Designing a minibinder against a putative alkaline phosphatase synthesis regulator

The chemical problem at this site is to cover exposed hydrocarbon while accommodating the polar groups around it. The target, a putative alkaline phosphatase synthesis transcriptional regulatory protein, presents a helix bearing leucines and a phenylalanine, with basic side chains at one end. Beside it runs a proline-containing stretch with exposed backbone groups. Burying nonpolar surface is generally favorable, but a polar group stripped of water needs a new partner. All structures and outcomes here come from computation, and none has been measured.

The target sequence is MSELQKIVLAEDNSLLSSLLKFRLEKEGYKLLIADNGKKAIELIEEHKPELILTDIMMPFISGLEVISHVRYKLNMLTPIIVFSAAGQEEIVLKAFNLGATDFMSKPFSPNELVIRIKRLLR

The starting binder, a helical protein of 84 residues, is MKEAIKKAKEYLRKMLKSDDPDENEIRAKKVKELLKDVDSKEIQKLVDNVQQLVQAGKDEGVRDFAKDPLRKRLNQLIELLNKQ

Co-folded model of the target and the binder:
């Protein structure tokens, strides 16, 4: 019995989260979904995932705050991929300054994400 | 605006008739450009949903999963555009 690598997905768009859940679980990952940044932080603290996926723009606590919490409150080096919309270049730069590992511009093919995940998680 | 909406609906109807992911990616991009100035959160959300579902269709592992959701959003978007 193997322990599946855990991925926390912070995404309030239920369409995107369902597509990613279907695709990533097909690849053998355990996907833990939060629809806001507060829930995402709770899941990250509880489960210590191998990878974090976060939308920049979320209600209550943004993706930037999730990154900051992970890097500076929790002192975790866990890879973080940020999802952004067109026209959010300045916010993406802030995400990298806070410690994001990579970003993807929406809309993206789930396969593009899988390729990045496999590279980061081998 | 009326011409852009008419053209956008034309592309949306073509997407309902075709499963070609590369053609539909082109069509979805044209729809987004044509509707960029439409002041409706509901329409803009559907445009974004269509974009994401079309991108999902490029992934063979998700394509069948994305088919019905895409058709639903295409029809919803056409319906809202008919009211414009």

The binder engages through its third and fourth helices and the loop between them. Each step applies substitutions chosen by a script to the best design so far, called the template.

Step 1. Were the binder to take on L53→P, the predicted result would be a large loss of binding. L53 sits in helix 3, against the target's L15 and L19, and with proline there the model finds no reliable placement for the binder. Proline lacks a backbone NH, so it probably distorts the helix that presents much of the interface. The starting design remains the template.

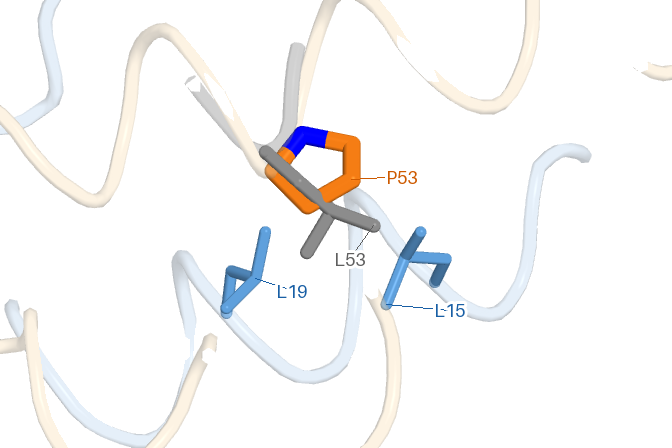
The binder's L53→P beside target L15 and L19, with the old side chain gray, the new one orange and the target's residues blue. Each close-up shows one of several predicted models, with close polar atoms joined by dashes; the text follows the consensus of the predictions, so the two can differ.

Step 2. K58→A with D59→N likely disfavors complex formation, and strongly. K58, at the end of helix 3, only grazes target S109. The loop residue D59 does much more: it forms a salt bridge with target R23, hydrogen-bonds to the backbone of N111 and rests against P110. The variant has no dependable docked arrangement. Losing the carboxylate is the more plausible cause, although this pair cannot establish that.

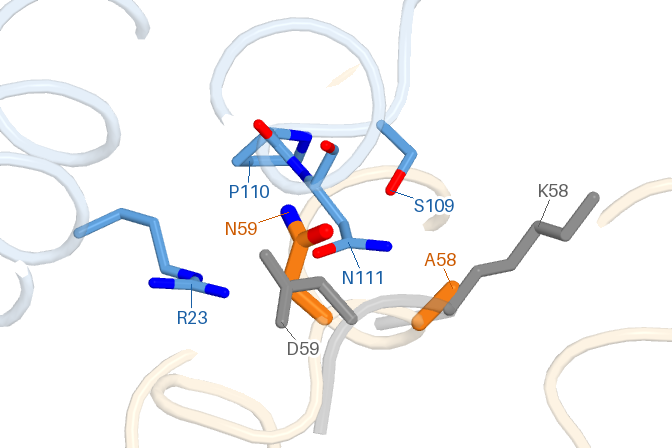
D59→N and K58→A, laid onto the earlier design's pose, near target R23, S109, P110 and N111.

Step 3. Under Q55→H and F65→Y, interaction with the target is expected to be heavily disfavored. On helix 3, H55 keeps the glutamine's contacts with target P107 and F108 and adds a hydrogen bond to the S109 backbone. On helix 4, Y65 covers target L19 and F22 as phenylalanine does. However, the binder's Q51 and Q52 both come away from P107, and Q52 loses its hydrogen bond to the F108 backbone. The new bond seems a poor trade for those neighboring interactions.

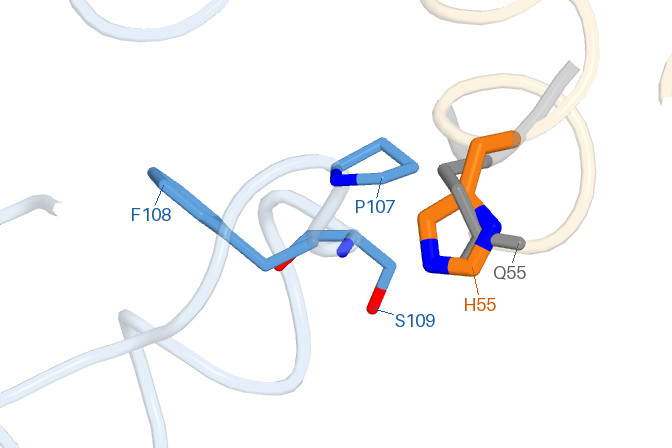
Q55→H with target P107, F108 and S109.

Step 4. Against the template, the variant with Q52→R and L53→M loses badly on predicted affinity. In helix 3, Q52 lies against target L16 and P107 while bonding to the F108 backbone, and L53 meets target L15 and L19. After the substitutions, no trustworthy complex emerges. Arginine may be too long, and too costly to desolvate, for the glutamine's place, but the methionine could also contribute.

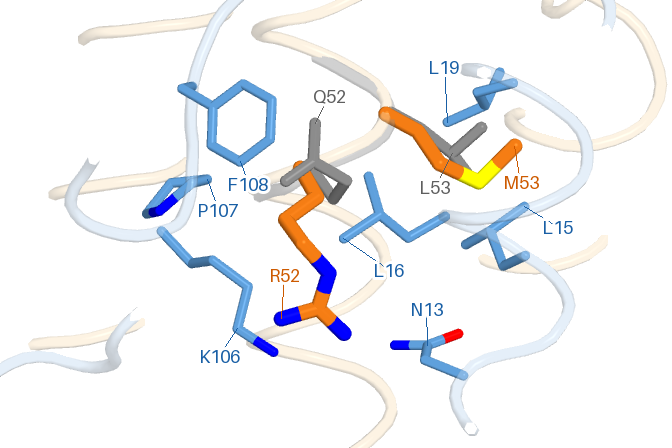
Q52→R and L53→M, superimposed on the earlier design's pose, among target residues including L15, L16, L19, P107 and F108.

Step 5. Owing to A56→V and A66→L, the modelled complex weakens sharply. A56 in helix 3 nestles against target L19 and P110, while A66 in helix 4 just brushes L19. With both enlarged, the binder cannot be placed with confidence. Crowding is a reasonable inference, since a small side chain lets helices approach closely, though either position could be responsible.

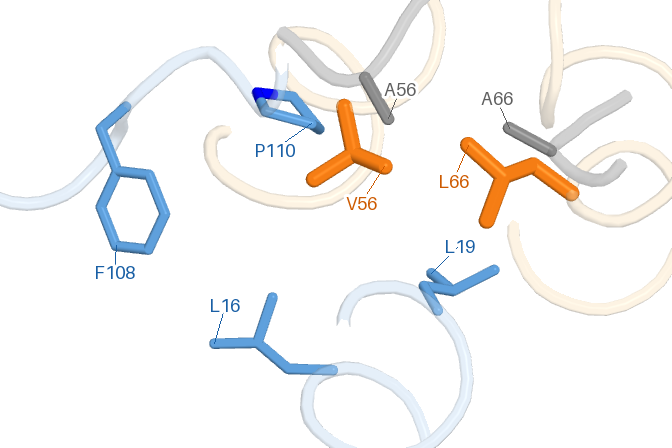
A56→V and A66→L near target L16, L19, F108 and P110.

Step 6. If the binder took on Q55→M and D59→N, computed binding would fall steeply. The template's Q55 lies over target P107 and F108, and its D59 links target R23 to the N111 backbone. The variant gives no reliable geometry from which to read new contacts. It shares D59→N with step 2, which adds to the suspicion about that charge. The template is still the starting design.

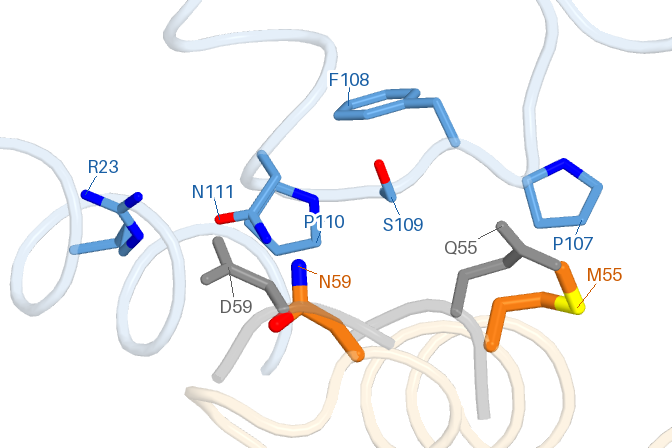
D59→N and Q55→M with target R23 and the stretch from P107 to N111.

Step 7. Q55→M alone likely favors complex formation, and this variant becomes the template. Methionine retains the contacts with target P107 and F108 and extends to S109. A flexible, nonpolar side chain plausibly suits the proline ring and its surroundings better than an amide does. The comparison also points to D59→N as the damaging substitution in step 6.

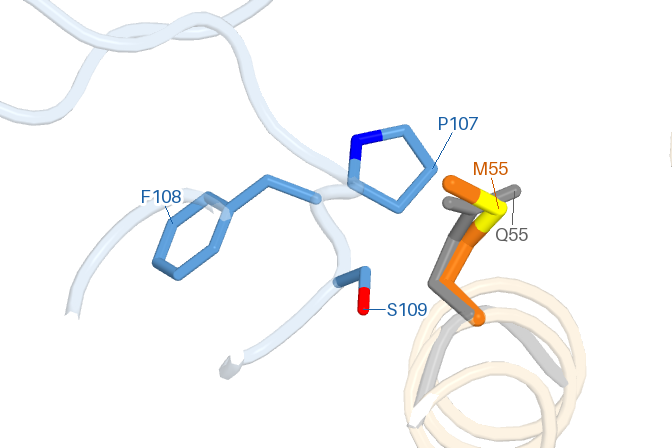
Q55→M beside target P107, F108 and S109.

Step 8. With N49→D and G61→E, interaction with the target is predicted to be favored. D49 in helix 3 stays against target L15, as the asparagine does. In the loop, G61 offers target K26 a backbone hydrogen bond, whereas E61 forms a salt bridge with K26 and lies along R23. The binder's D59 meanwhile slips off target P110. Extra negative charge may suit this basic edge, but the gain cannot be assigned to either substitution. Both are carried forward.

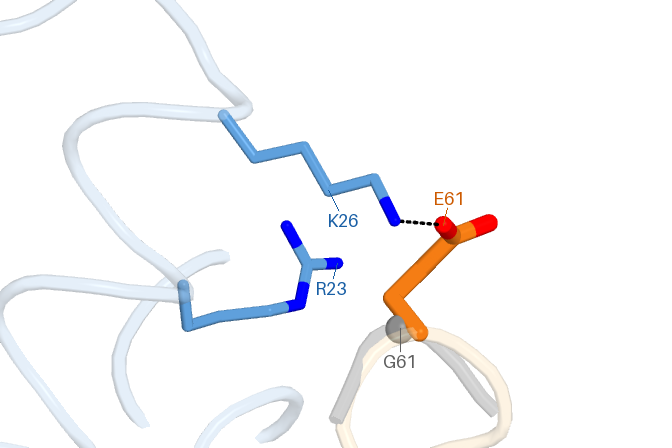
G61→E with target R23 and K26.

Step 9. Compared with the template, the variant carrying P69→F and Q76→E roughly ties on computed affinity. Neither original residue, both in helix 4, makes a persistent contact. F69 reaches target L15, while E76 still has no steady partner. The added hydrophobic contact brings no evident benefit, so the template stays as it is.

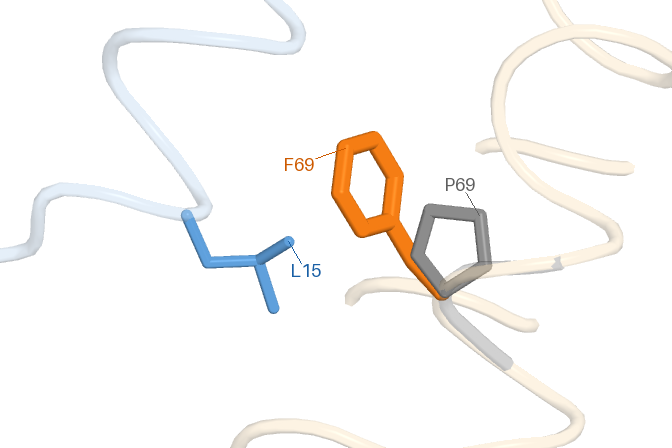
P69→F next to target L15.

Step 10. After M55→V and F65→Y, the complex is expected to stay about as strong as before. In the current template M55 covers target P107 and F108, and V55 covers these along with S109. Y65 preserves the packing against target L19 and F22. Unless opposing effects cancel, position 55 accepts more than one nonpolar shape, and histidine looks the likelier culprit in step 3. Neither substitution is adopted.

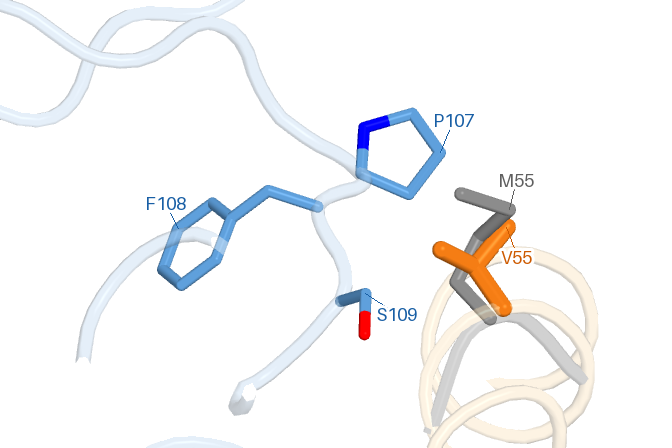
M55→V alongside target P107, F108 and S109.

Step 11. Were the binder to acquire Q52→R and R73→F, it would suffer a large predicted loss of binding. R73 in helix 4 only skims target L15, whereas Q52 fits against target L16 and P107 and bonds to the F108 backbone. As in step 4, the model cannot settle on a bound arrangement. Q52→R is the common factor, which suggests that the glutamine's fit matters, although arginine has not been tested alone.

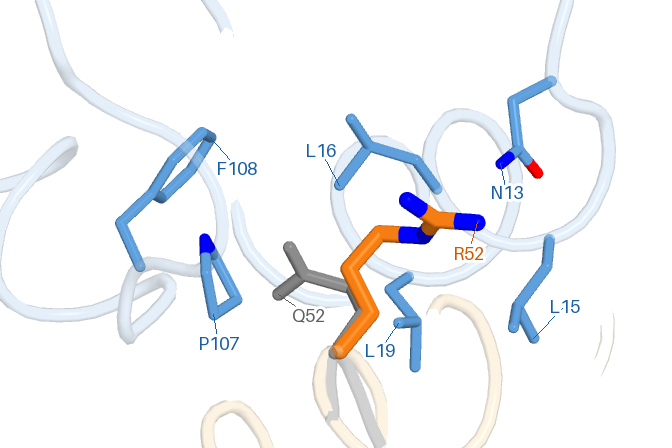
Q52→R, overlaid on the earlier design's pose, with target residues including L16, P107 and F108.

Step 12. F65→P with P69→M likely disfavors complex formation. F65 spans target L19 and F22, but P65 reaches only F22, and M69 picks up L19 from a previously idle position. Nearby contacts shift: the binder's V62 exchanges target P110 for F22, its D59 regains P110, and its E61 backbone bonds to target K26. These adjustments apparently fail to compensate for the missing aromatic ring or for proline's effect on helix 4. The template is retained.

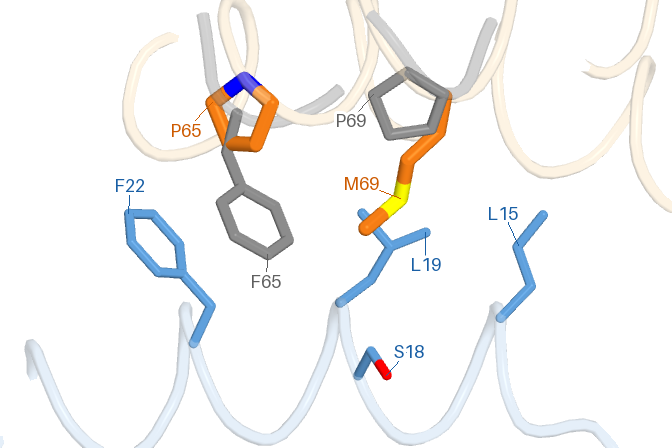
F65→P and P69→M near target L15, S18, L19 and F22.

Step 13. Under D59→N and V62→M, the modelled interaction is disfavored. N59 hydrogen-bonds to target S109 and N111 but gives up the R23 salt bridge. The binder's E61 turns from target K26 to pair with R23 and bond to N111. In helix 4, M62 adds target L19 and F22 to the valine's contacts with R23 and P110. This rearrangement may partly cushion the loss of the D59 charge, but the broader packing does not yield a better design, and the pair is dropped.

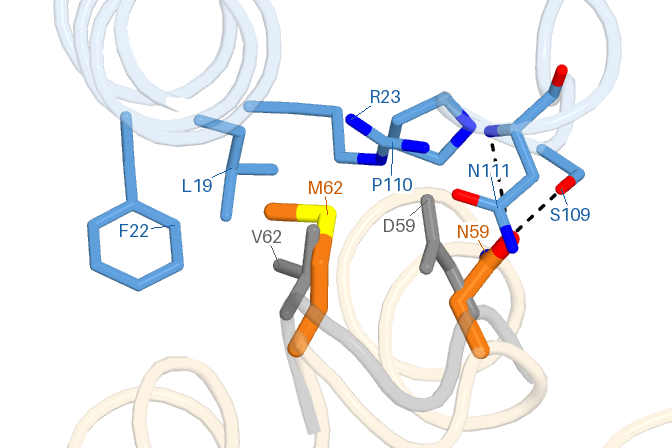
D59→N and V62→M among target L19, F22, R23 and S109 to N111.

Step 14. Set against the template, the variant with D59→N and E61→D loses heavily on predicted affinity. N59 still contacts target N111, but without the backbone hydrogen bond or the bridge to R23. D61 keeps a salt bridge to target K26 and no longer lies along R23. That arginine is left without an acidic partner from the loop, which may explain a larger loss than in step 13. A new contact between binder F65 and target S18 does not rescue the variant.

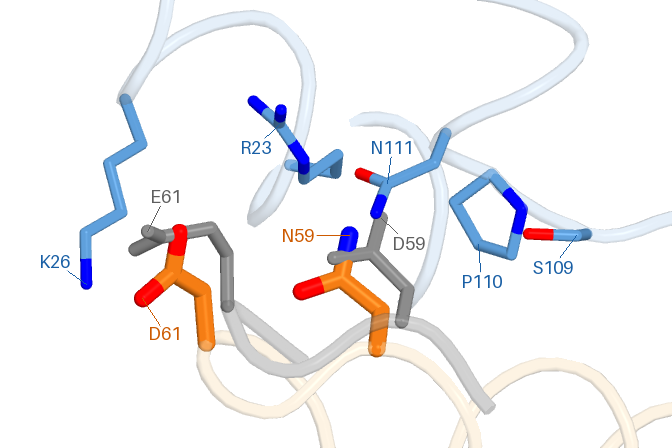
D59→N and E61→D with target R23, K26 and S109 to N111.

Step 15. Owing to M1→P and L53→A, the computed complex strengthens, and this becomes the template. Position 1 has no lasting target contact in either form. A53 only grazes target L15 and L19, where leucine sits firmly, while the binder's D49 gains a hydrogen bond to target N13. Perhaps the smaller residue lets helix 3 settle differently while, unlike proline, preserving its backbone. The contacts explain this only partly, and a contribution from P1 cannot be excluded.

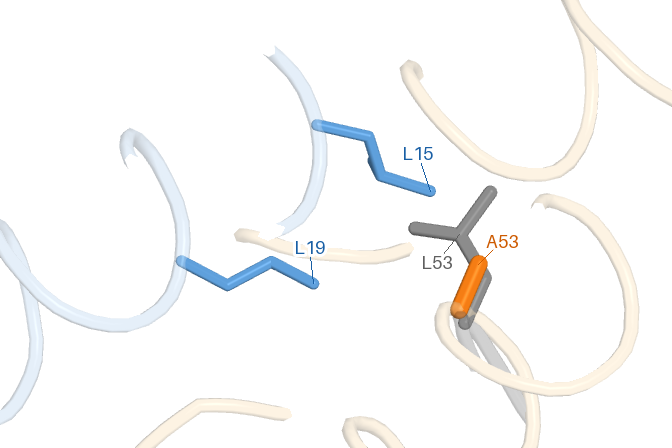
L53→A beside target L15 and L19.

Step 16. Should the binder take on D59→A and A66→I, the expected result is a large loss of binding. A59 scarcely reaches target N111 and can neither bridge to R23 nor replace the side chain's bond to the N111 backbone. I66 makes only glancing contact with target L15 and L19. The binder also loses E61's bridge to target K26 and V62's contact with P110, although F65 gains S18. The pattern suggests that D59 positions the surrounding loop. The template is unchanged.

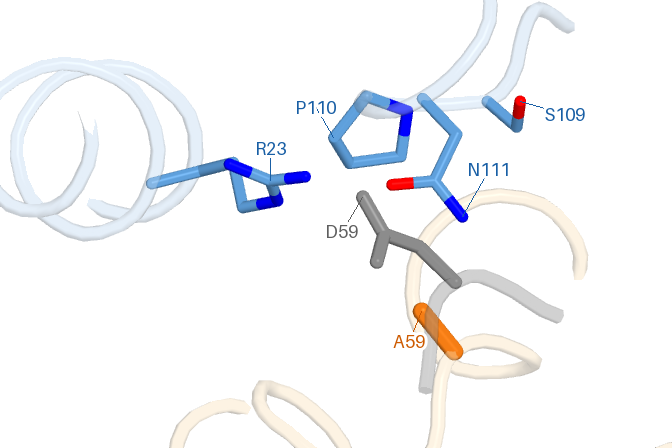
D59→A near target R23, S109, P110 and N111.

Step 17. E61→A likely leaves complex formation essentially unaffected. Alanine still touches target R23, but the packing and salt bridge with K26 disappear. That bridge therefore seems worth little, as is common for ion pairs that compete with water. The gain in step 8 may instead reflect D49, or simply the replacement of a flexible glycine. The template keeps E61.

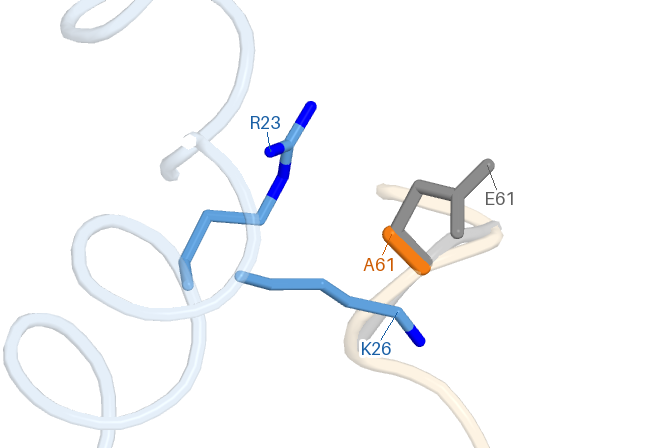
E61→A with target R23 and K26.

Step 18. Against the template, K45→H about ties on modelled affinity. Lysine and histidine alike make only marginal contact with target N13 from this part of helix 3, so there appears to be little to gain or lose. K45 stays.

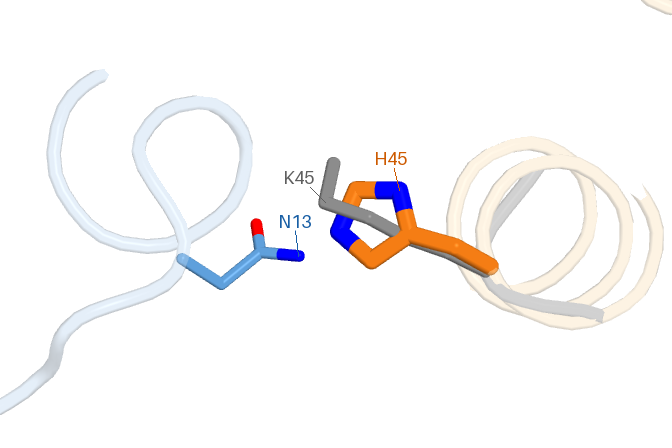
K45→H next to target N13.

Step 19. With F65→Y and R73→Y, the complex is predicted to weaken. Y65 covers target L19 and F22 as before, and Y73 rests on target L15, as R73 does in this template. The contacts do not explain the loss. Since Y65 appears tolerated in step 10, position 73 is somewhat more suspect, but neither substitution is isolated, and neither is kept.

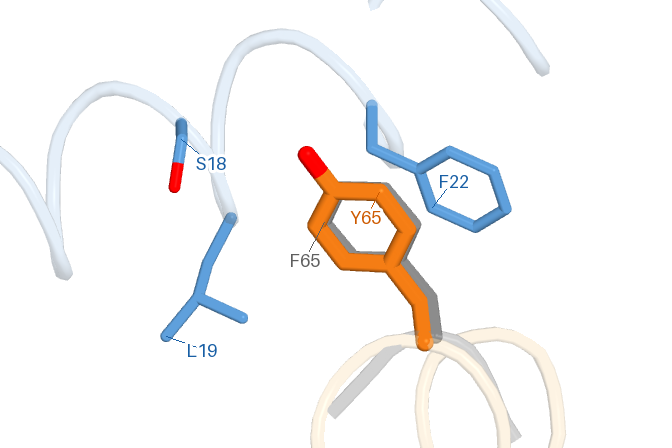
F65→Y beside target S18, L19 and F22.

The best design overall is the template from step 15, carrying M1→P, N49→D, L53→A, Q55→M and G61→E. It is predicted to bind far better than the starting design, and its interface is modelled with confidence.

Its sequence is PKEAIKKAKEYLRKMLKSDDPDENEIRAKKVKELLKDVDSKEIQKLVDDVQQAVMAGKDEEVRDFAKDPLRKRLNQLIELLNKQ

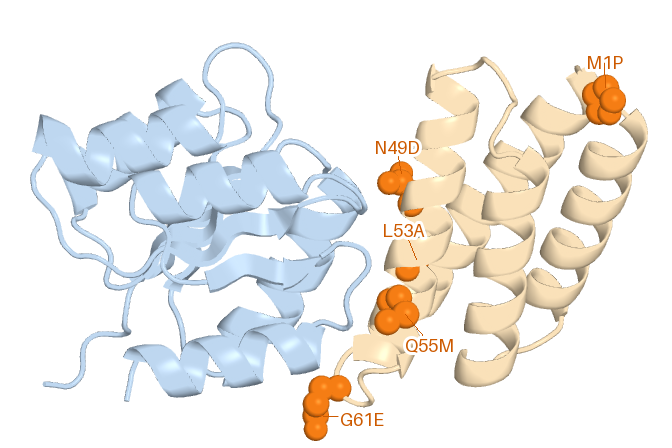
The whole final complex, with the target pale blue, the binder pale orange and the side chains that differ from the start as orange spheres.

For this target, the predictions favor a compact nonpolar face with well-placed polar anchors. The best-supported anchor is the binder's D59, which pairs with target R23 and bonds to the N111 backbone. Every variant with asparagine or alanine there fares worse. The binder's Q52 appears to play a similar part at the target's F108 backbone, with Q51 beside it on P107.

Around these anchors, the models favor a nonpolar side chain such as methionine or valine at binder position 55, over target P107 and F108, and an aromatic ring at 65, over target L19 and F22. Tyrosine shows no advantage over phenylalanine there. The best design has alanines at 53 and 56, V62 against target R23 and P110, and D49 and R73 on target L15, with D49 also bonding to N13. Binder position 61 accepts glutamate or alanine, and 45 accepts lysine or histidine.

The predictions argue against neutralizing D59 or putting proline at 53. On the weaker evidence of paired substitutions, they also discourage arginine at 52, histidine at 55, proline at 65, aromatic residues at 73, and enlarging 56 and 66 together. Added contact alone does not reliably improve predicted binding, particularly when it comes at the expense of an anchor.